The target is a HicB-like antitoxin domain-containing protein from Secundilactobacillus oryzae: MNTDLVSYPALFTPIANEHFLVSFPDIPGAFATANNLQDAFSVAVNTLGTLATKEKELPAPSALSCPQIELDGSMTVLITADVSNIKSPPNKKGF

The starting binder is a nanobody: QVQLQESGGGLVQAGGSLRLSCAASGGKPPLNYMAWFRQAPGKAREFAAGINVAFGIADYEDSVKGRFTISRDNAKNTMYLQMNSLKPEDTAVYYCAAGLVYIESLYRRDDGYDYWGKGTQVTVSS

Folding the sequences together gives this model.
Amino acid sequence: MNTDLVSYPALFTPIANEHFLVSFPDIPGAFATANNLQDAFSVAVNTLGTLATKEKELPAPSALSCPQIELDGSMTVLITADVSNIKSPPNKKGF
Amino acid sequence: QVQLQESGGGLVQAGGSLRLSCAASGGKPPLNYMAWFRQAPGKAREFAAGINVAFGIADYEDSVKGRFTISRDNAKNTMYLQMNSLKPEDTAVYYCAAGLVYIESLYRRDDGYDYWGKGTQVTVSS
Repeated sequence: MNTDLVSYPALFTPIANEHFLVSFPDIPGAFATANNLQDAFSVAVNTLGTLATKEKELPAPSALSCPQIELDGSMTVLITADVSNIKSPPNKKGF
Repeated sequence: QVQLQESGGGLVQAGGSLRLSCAASGGKPPLNYMAWFRQAPGKAREFAAGINVAFGIADYEDSVKGRFTISRDNAKNTMYLQMNSLKPEDTAVYYCAAGLVYIESLYRRDDGYDYWGKGTQVTVSS
């Protein structure tokens, strides 16, 4: 069975106590928090998977060719989530 | 896996107060949003109060605003609902709910939440 993947830029915004707010600029009105940077990546994958499950349709993702880090410690990174378990019947893939 | 356990329900006369508790246990993922829903007999389960764990921001359904106060003790991973000036129409089973992801369009809807308690009965007599 082929894997259905979605990829979106994620924004990790530093907040108090070395926590991070995890959000997706292309999918406004949603966020989660992570206790540290290492957890932020897995939180982001889970968040994107949750959004793909709970939203009927996601907006088109923006391109991100490389990670970006701002002076305030905010980071923009590309996050890919496997959404194969959301589909009911098998689908053709474009390959 | 996260488990939620409600307590503090019971029978109270109109005008009285109750304090509900919801203890969260198990699982490692941080809970980002917690809420109380209530279901009166023969009615759909509806949002009553919610709290954003990251920012401590509370939101209330209009019929309980000013009477109910939601709060959280981060050290105990426990959410509270202080219910004052109770009315007979507040009679319901109260459910604790929690989510890993805050979603603005869904936070007042039960399909916006990942984990649910079994519920605690609140009965307000006239």

The site spans a strand surface (target I15, L21 and A30 to A34), adjoining loop residues (G29, N35, E55) and a helical face (V43, T47, T50, L51, T53, K54). The binder's CDR1 and CDR2 meet the strands, while CDR3 reaches both the strand edge and the helix. Numbering runs sequentially along each chain, without an antibody scheme. All structures and binding effects here are computed, and none is measured in a laboratory.

Each variant is built on the running best, initially the starting design, and compared with it.

What happens when the binder takes V101L and L106M in CDR3?

Prediction: The pair is predicted to weaken binding greatly. V101 packs against target T47 and T50, and L106 against target K54, but the variant has no reliable pose. Both substitutions stay hydrophobic, so shape may matter here as well as polarity. Neither is kept.

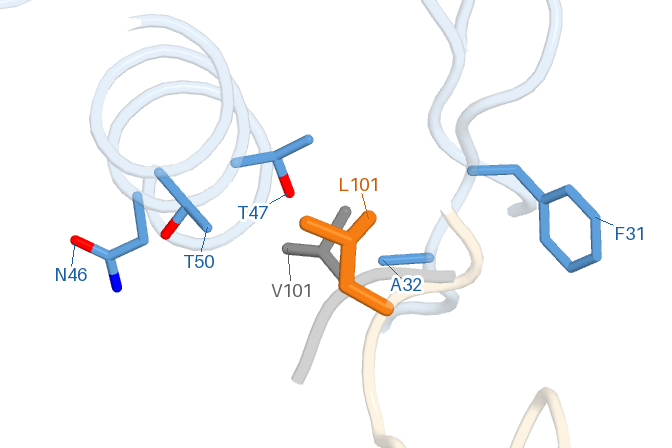
Binder V101L near target F31, T47 and T50, with the old side chain gray, the new one orange and target residues blue. These views use one predicted model apiece and draw its polar contacts as dashes; the text counts only contacts that most of the models share.

How does the binder fare with N32K in CDR1 and D114P in CDR3?

Prediction: Binding is predicted to diminish sharply, and the pair is dropped. N32 hydrogen-bonds to target T33, and D114 forms a salt bridge with target K54. The variant's position is uncertain, but proline cannot supply that negative charge, and lysine may be too long for the space beside the strand.

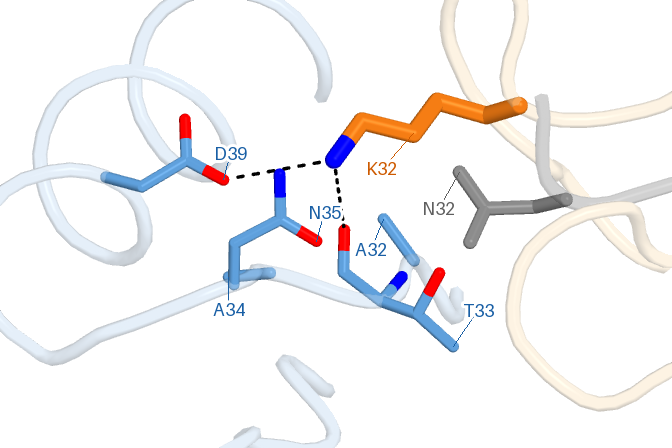
Binder N32K near target A32, T33 and D39.

What follows from N32H in CDR1 together with E104P in CDR3?

Prediction: These substitutions are expected to hurt binding and are discarded. H32 still hydrogen-bonds to target T33, but loses asparagine's bond to that residue's backbone and its packing on target A32. P104 rests against target G29 and A30 without the backbone bond that E104 makes to G29. Proline has no amide hydrogen to donate, and either loss could contribute.

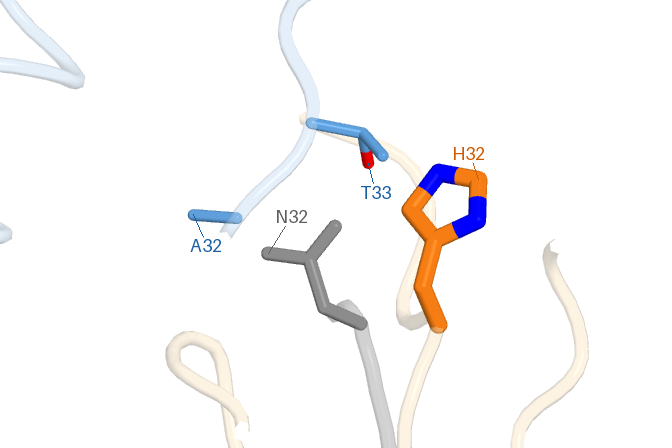
Binder N32H beside target A32 and T33.

What is the effect of two arginines, N52R in CDR2 and Y102R in CDR3?

Prediction: A large drop in binding is predicted, so both are set aside. N52 and Y102 lie against target F31, and Y102 also pairs with its backbone. No dependable pose emerges for the variant. Long, charged side chains may be poor partners for this aromatic patch.

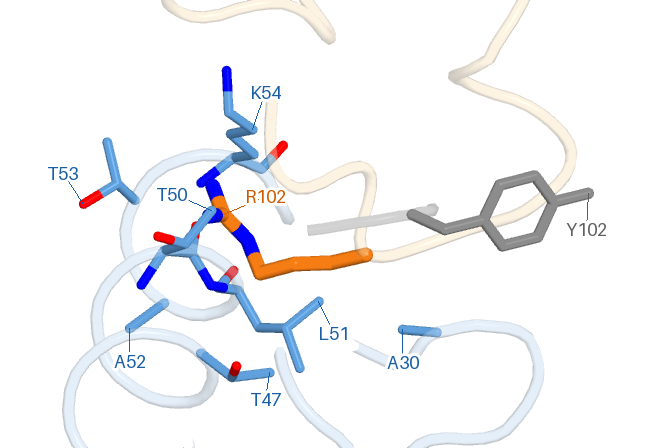
Binder Y102R, laid onto the earlier design's pose, near target T50, L51 and K54.

What if V101L is combined with L106E in CDR3?

Prediction: This combination is predicted to weaken binding severely and is not kept. Glutamate might in principle pair with target K54, which L106 packs against, but the variant cannot be placed with confidence. V101L appears in both poor results involving position 106, which casts suspicion on a larger residue facing target T47 and T50 without isolating it.

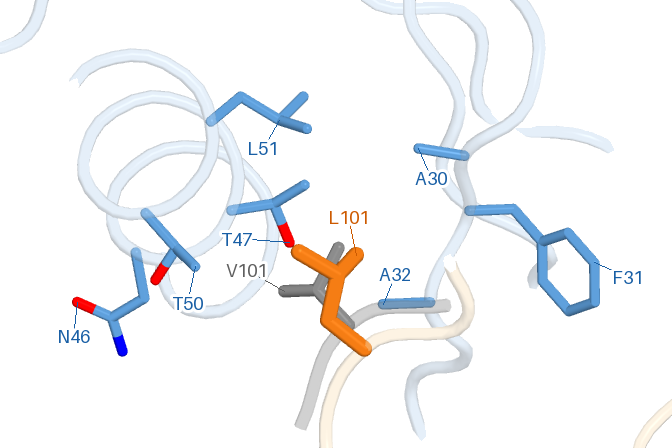
Binder V101L near target N46, T47, T50 and L51.

How do E104Y and L106D in CDR3 affect binding?

Prediction: They are expected to hurt it badly, and the starting design stands. E104 holds target G29 through its backbone, while L106 covers target K54. The new contacts are unresolved. A lysine has a long hydrocarbon stem, and short, charged aspartate may be a poor replacement for leucine against it.

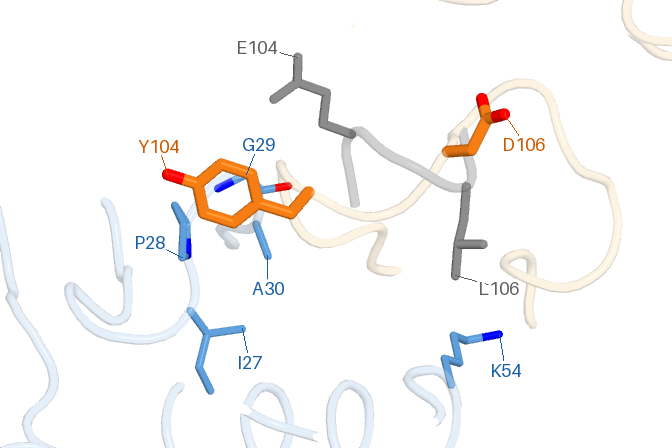
Binder E104Y and L106D, laid onto the earlier design's pose, near target G29 and K54.

What comes of P30R in CDR1 with Y102V in CDR3?

Prediction: The variant is predicted to diminish binding and is dropped. P30 only grazes target T33 and N35, whereas Y102 both packs on target F31 and bonds to its backbone. With no trustworthy pose, the cause stays open: valine removes an aromatic ring, and arginine removes proline's restraint on the loop.

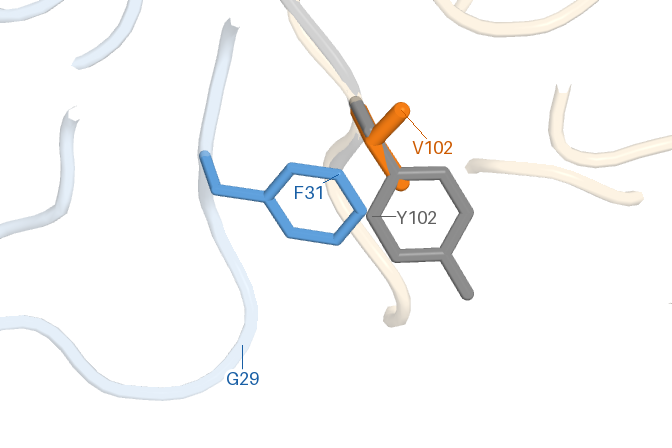
Binder Y102V near target G29 and F31.

What do Y102F and D111Y do in CDR3?

Prediction: Together they are predicted to strengthen binding. F102 keeps the backbone bond and packing with target F31, so tyrosine's hydroxyl appears dispensable. Y111 retains aspartate's backbone hydrogen bond to target K54, adds packing on that lysine and hydrogen-bonds to the backbone of target T53. The added contacts are a plausible explanation, though the substitutions are not separated. Both enter the running best.

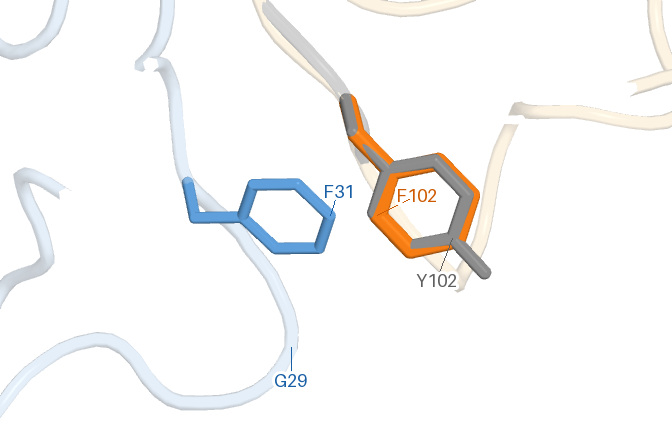
Binder Y102F beside target G29 and F31.

How does the running best respond to I103F and D114P in CDR3?

Prediction: Binding is predicted to weaken markedly, and neither is retained. I103 fits against target L51 and K54, where a rigid ring may be too bulky. Proline again removes the acid that pairs with K54. Both readings are tentative because the variant has no settled pose.

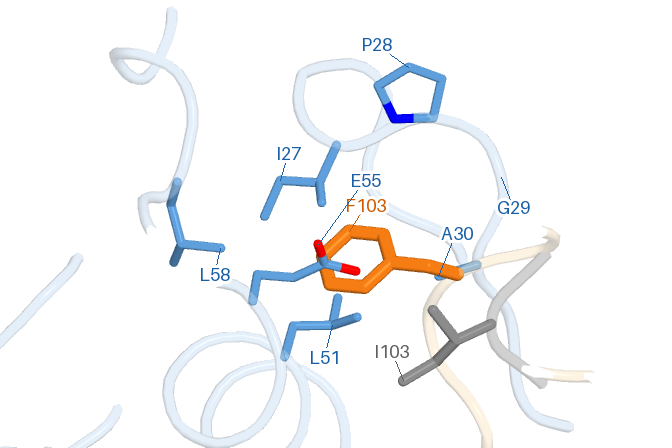
Binder I103F, laid onto the earlier design's pose, near target A30, L51 and E55.

What does N52W in CDR2 do on its own?

Prediction: Binding is expected to stay about the same, so N52 remains. Tryptophan packs on target F31, as asparagine does. The much larger ring finds no new partner, suggesting that this position has room for bulk but gains little from it.

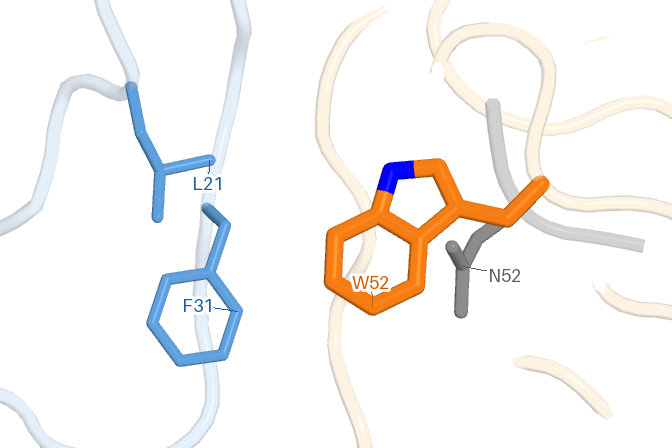
Binder N52W near target L21 and F31.

What happens with the neighboring CDR3 substitutions I103G and E104H?

Prediction: They are predicted to diminish binding substantially and are left behind. The variant's placement is unreliable. Glycine removes the side chain that packs on target L51 and K54, and may loosen the backbone next to the bond between position 104 and target G29. Histidine's share of the effect is unknown.

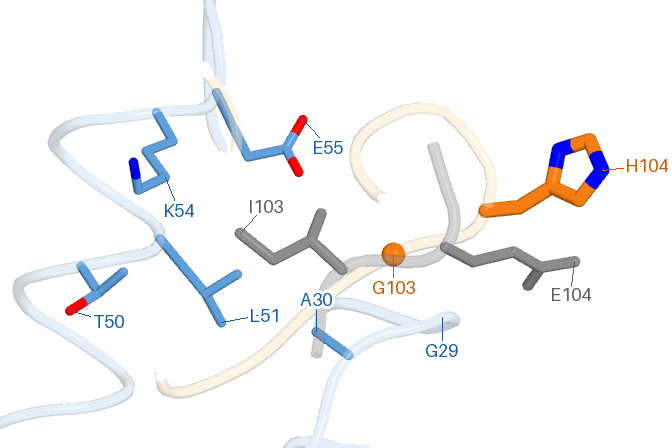
Binder I103G and E104H, laid onto the earlier design's pose, near target G29, L51 and K54.

What is the result of G112P and D114F in CDR3?

Prediction: The pair is expected to hurt binding heavily and is discarded. G112 only brushes target K54, but proline could force a different loop shape. Phenylalanine cannot replace the salt bridge from D114 to K54. No firm pose is available to distinguish these explanations.

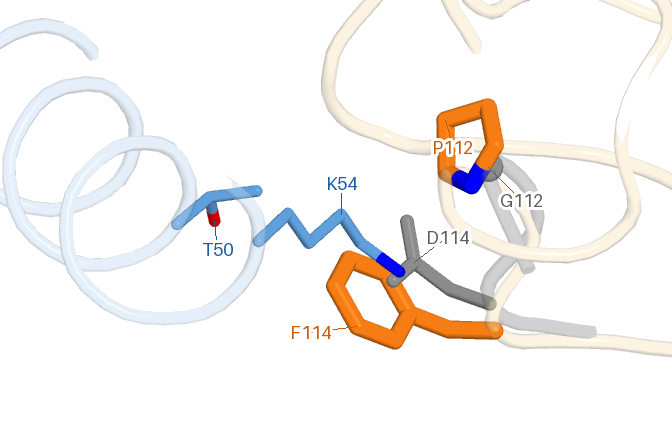
Binder D114F and G112P, laid onto the earlier design's pose, near target T50 and K54.

What if CDR3 takes V101Y and F102I?

Prediction: A steep loss of binding is predicted, and the running best is unchanged. The variant puts a large ring where valine meets target T47 and T50, and removes the ring that lies on target F31. Its pose is uncertain, but the result fits a preference for a compact residue at 101 followed by an aromatic one.

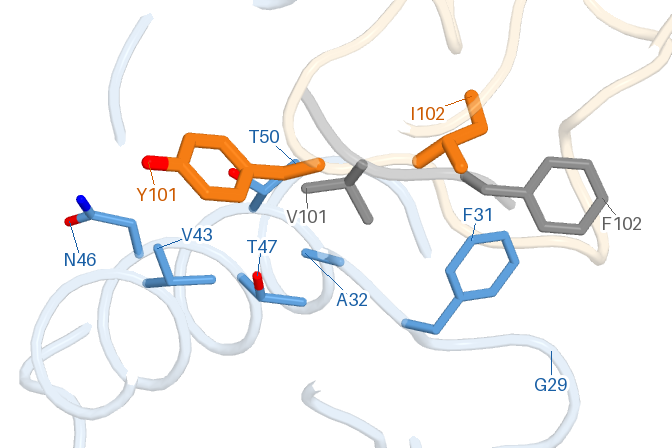
Binder V101Y and F102I near target F31, T47 and T50.

How does F102Y fare alongside L106W in CDR3?

Prediction: This variant is predicted to weaken binding greatly and is not adopted. Y102 keeps the same contacts with target F31. W106 still packs on target K54, and adds packing and a hydrogen bond with target E55. These contacts do not explain the loss, and a fuller-looking interface need not mean better predicted binding.

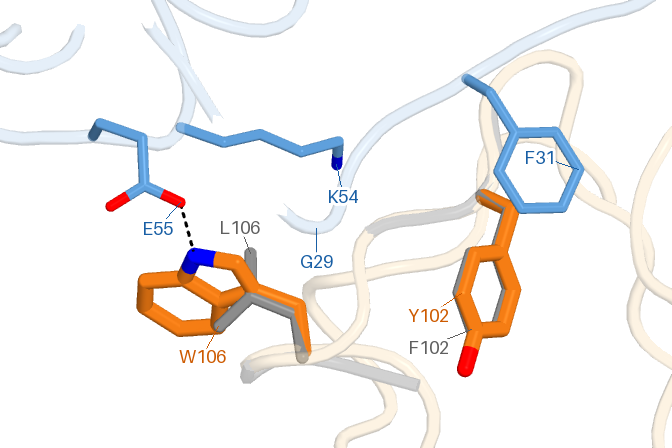
Binder F102Y and L106W beside target F31, K54 and E55.

What follows from N52D in CDR2 and Y113L in CDR3?

Prediction: Binding is predicted to diminish sharply, so both are dropped. N52 lies on target F31, Y113 has only slight contact with target K54, and the variant has no convincing pose. A charge beside F31 may be costly even though tryptophan is tolerated, or Y113 may help support the loop.

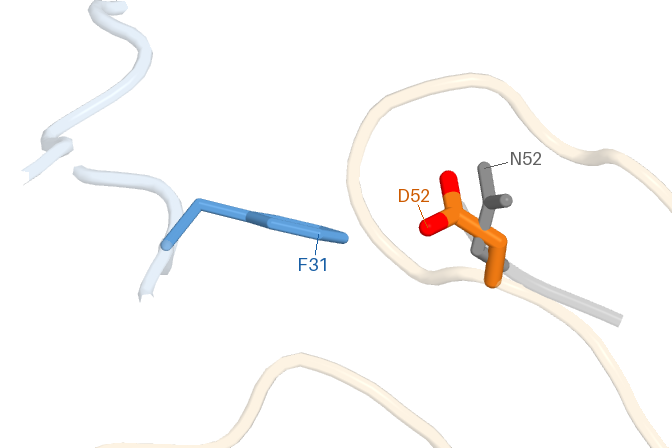
Binder N52D near target F31.

What does N32S in CDR1 do alone?

Prediction: It is predicted to boost binding greatly and joins the running best. Serine keeps the hydrogen bond to the backbone of target T33 and the packing on target A32, gives up the other bond to T33, and gains contact with target F31. Elsewhere, binder P30 settles against target T33, binder F55 trades target F31 for I15, and binder Y111 loses its bond to target T53. The smaller side chain probably lets CDR1 sit closer to the strand, consistent with the poorer variants carrying lysine or histidine here.

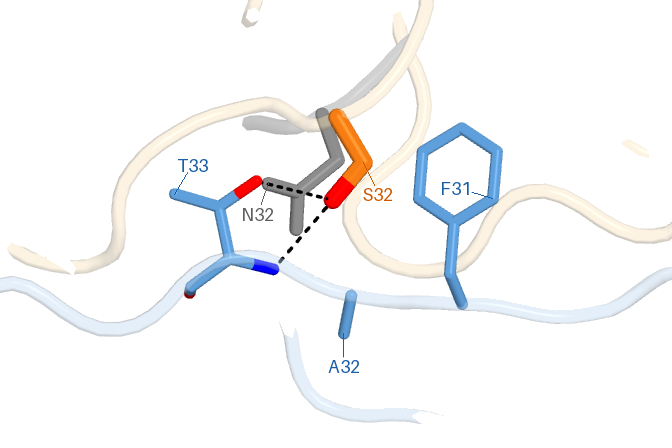
Binder N32S beside target F31, A32 and T33.

What is the effect of P30S in CDR1 with N52F in CDR2?

Prediction: Little change in binding is expected, and neither is carried forward. S30 exchanges proline's packing on target T33, A34 and N35 for hydrogen bonds to T33, which the backbone of binder L31 now also reaches. F52 packs on target F31, where asparagine has become marginal, while binder S32 loses that contact. The gains and losses may cancel.

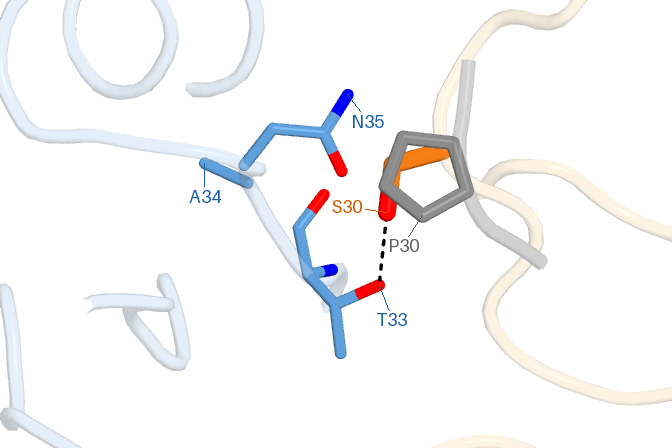
Binder P30S beside target T33, A34 and N35.

How do P29Q in CDR1 and E104R in CDR3 affect binding?

Prediction: They are expected to help, and both pass into the running best. P29 has no consistent target contact, whereas Q29 reaches target V43. R104 keeps glutamate's packing and backbone bond with target G29 despite the reversed charge, as suits a main-chain interaction. The gain could come from the new contact, the altered charge or both.

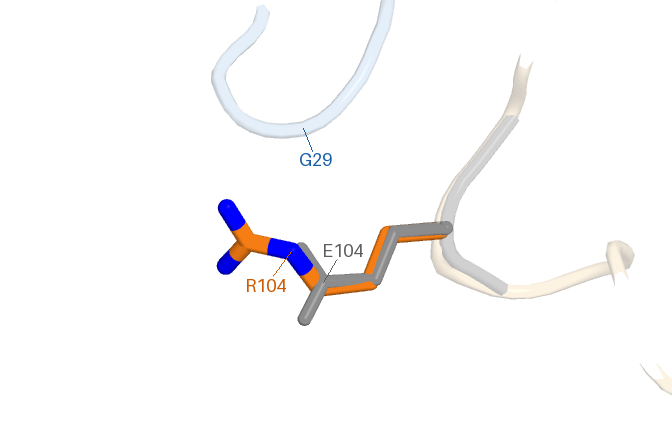
Binder E104R beside target G29.

What happens with K28T in CDR1 and Y111E in CDR3?

Prediction: Binding is predicted to be essentially unchanged, so K28 and Y111 stay. T28 preserves the backbone hydrogen bond to target N35. E111 preserves the one to target K54 but loses tyrosine's packing. Both positions seem to work largely through their backbones, although opposing effects cannot be excluded.

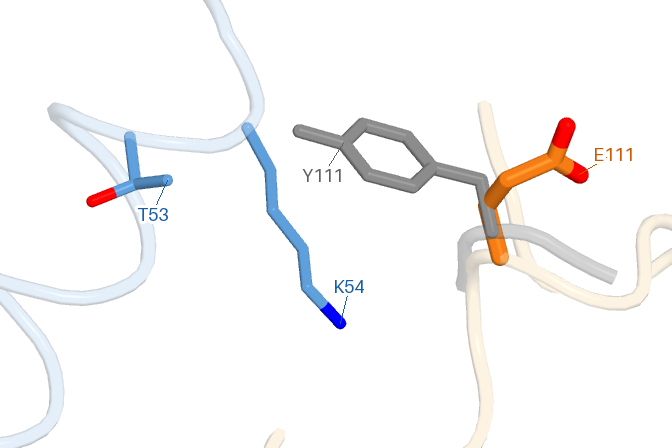
Binder Y111E near target T53 and K54.

The best design overall carries P29Q, N32S, Y102F, E104R and D111Y. It has a confidently modelled interface and is predicted to bind far more strongly than the start.

Its sequence is: QVQLQESGGGLVQAGGSLRLSCAASGGKQPLSYMAWFRQAPGKAREFAAGINVAFGIADYEDSVKGRFTISRDNAKNTMYLQMNSLKPEDTAVYYCAAGLVFIRSLYRRDYGYDYWGKGTQVTVSS

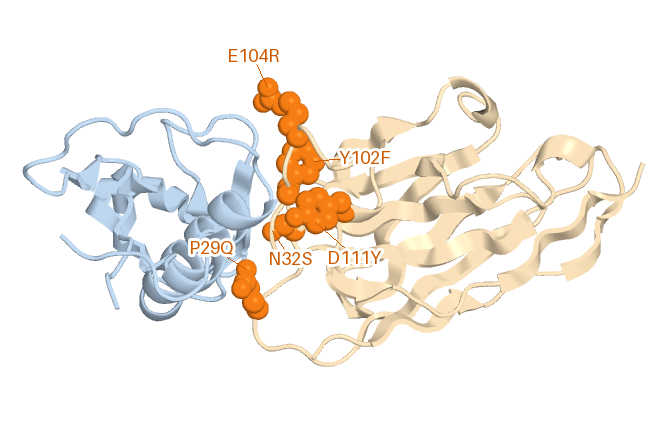
The final complex, with the target pale blue, the binder pale orange and side chains that differ from the start as orange spheres.

Along the target's strand edge, the predictions favor backbone pairing from binder 102 and 104 to target F31 and G29, with an aromatic ring at 102. They also favor a small polar residue at binder 32, bonded to the backbone of target T33. Serine there is the only gain traced to a single substitution. Q29 and R104 are favored as a pair, while binder 28, 52 and 111 allow some variety.

On the helix, the predictions favor moderately sized aliphatic side chains: binder V101 against target T47 and T50, I103 against target L51 and K54, and L106 along K54. That lysine also takes a backbone bond from binder 111 and a salt bridge from D114.

The changes to avoid, as far as paired substitutions can show, are larger residues at binder 32 or 101, charge at 52, loss of the ring at 102, replacement of I103 or L106, proline at 104 or 112, and removal of the acid at 114.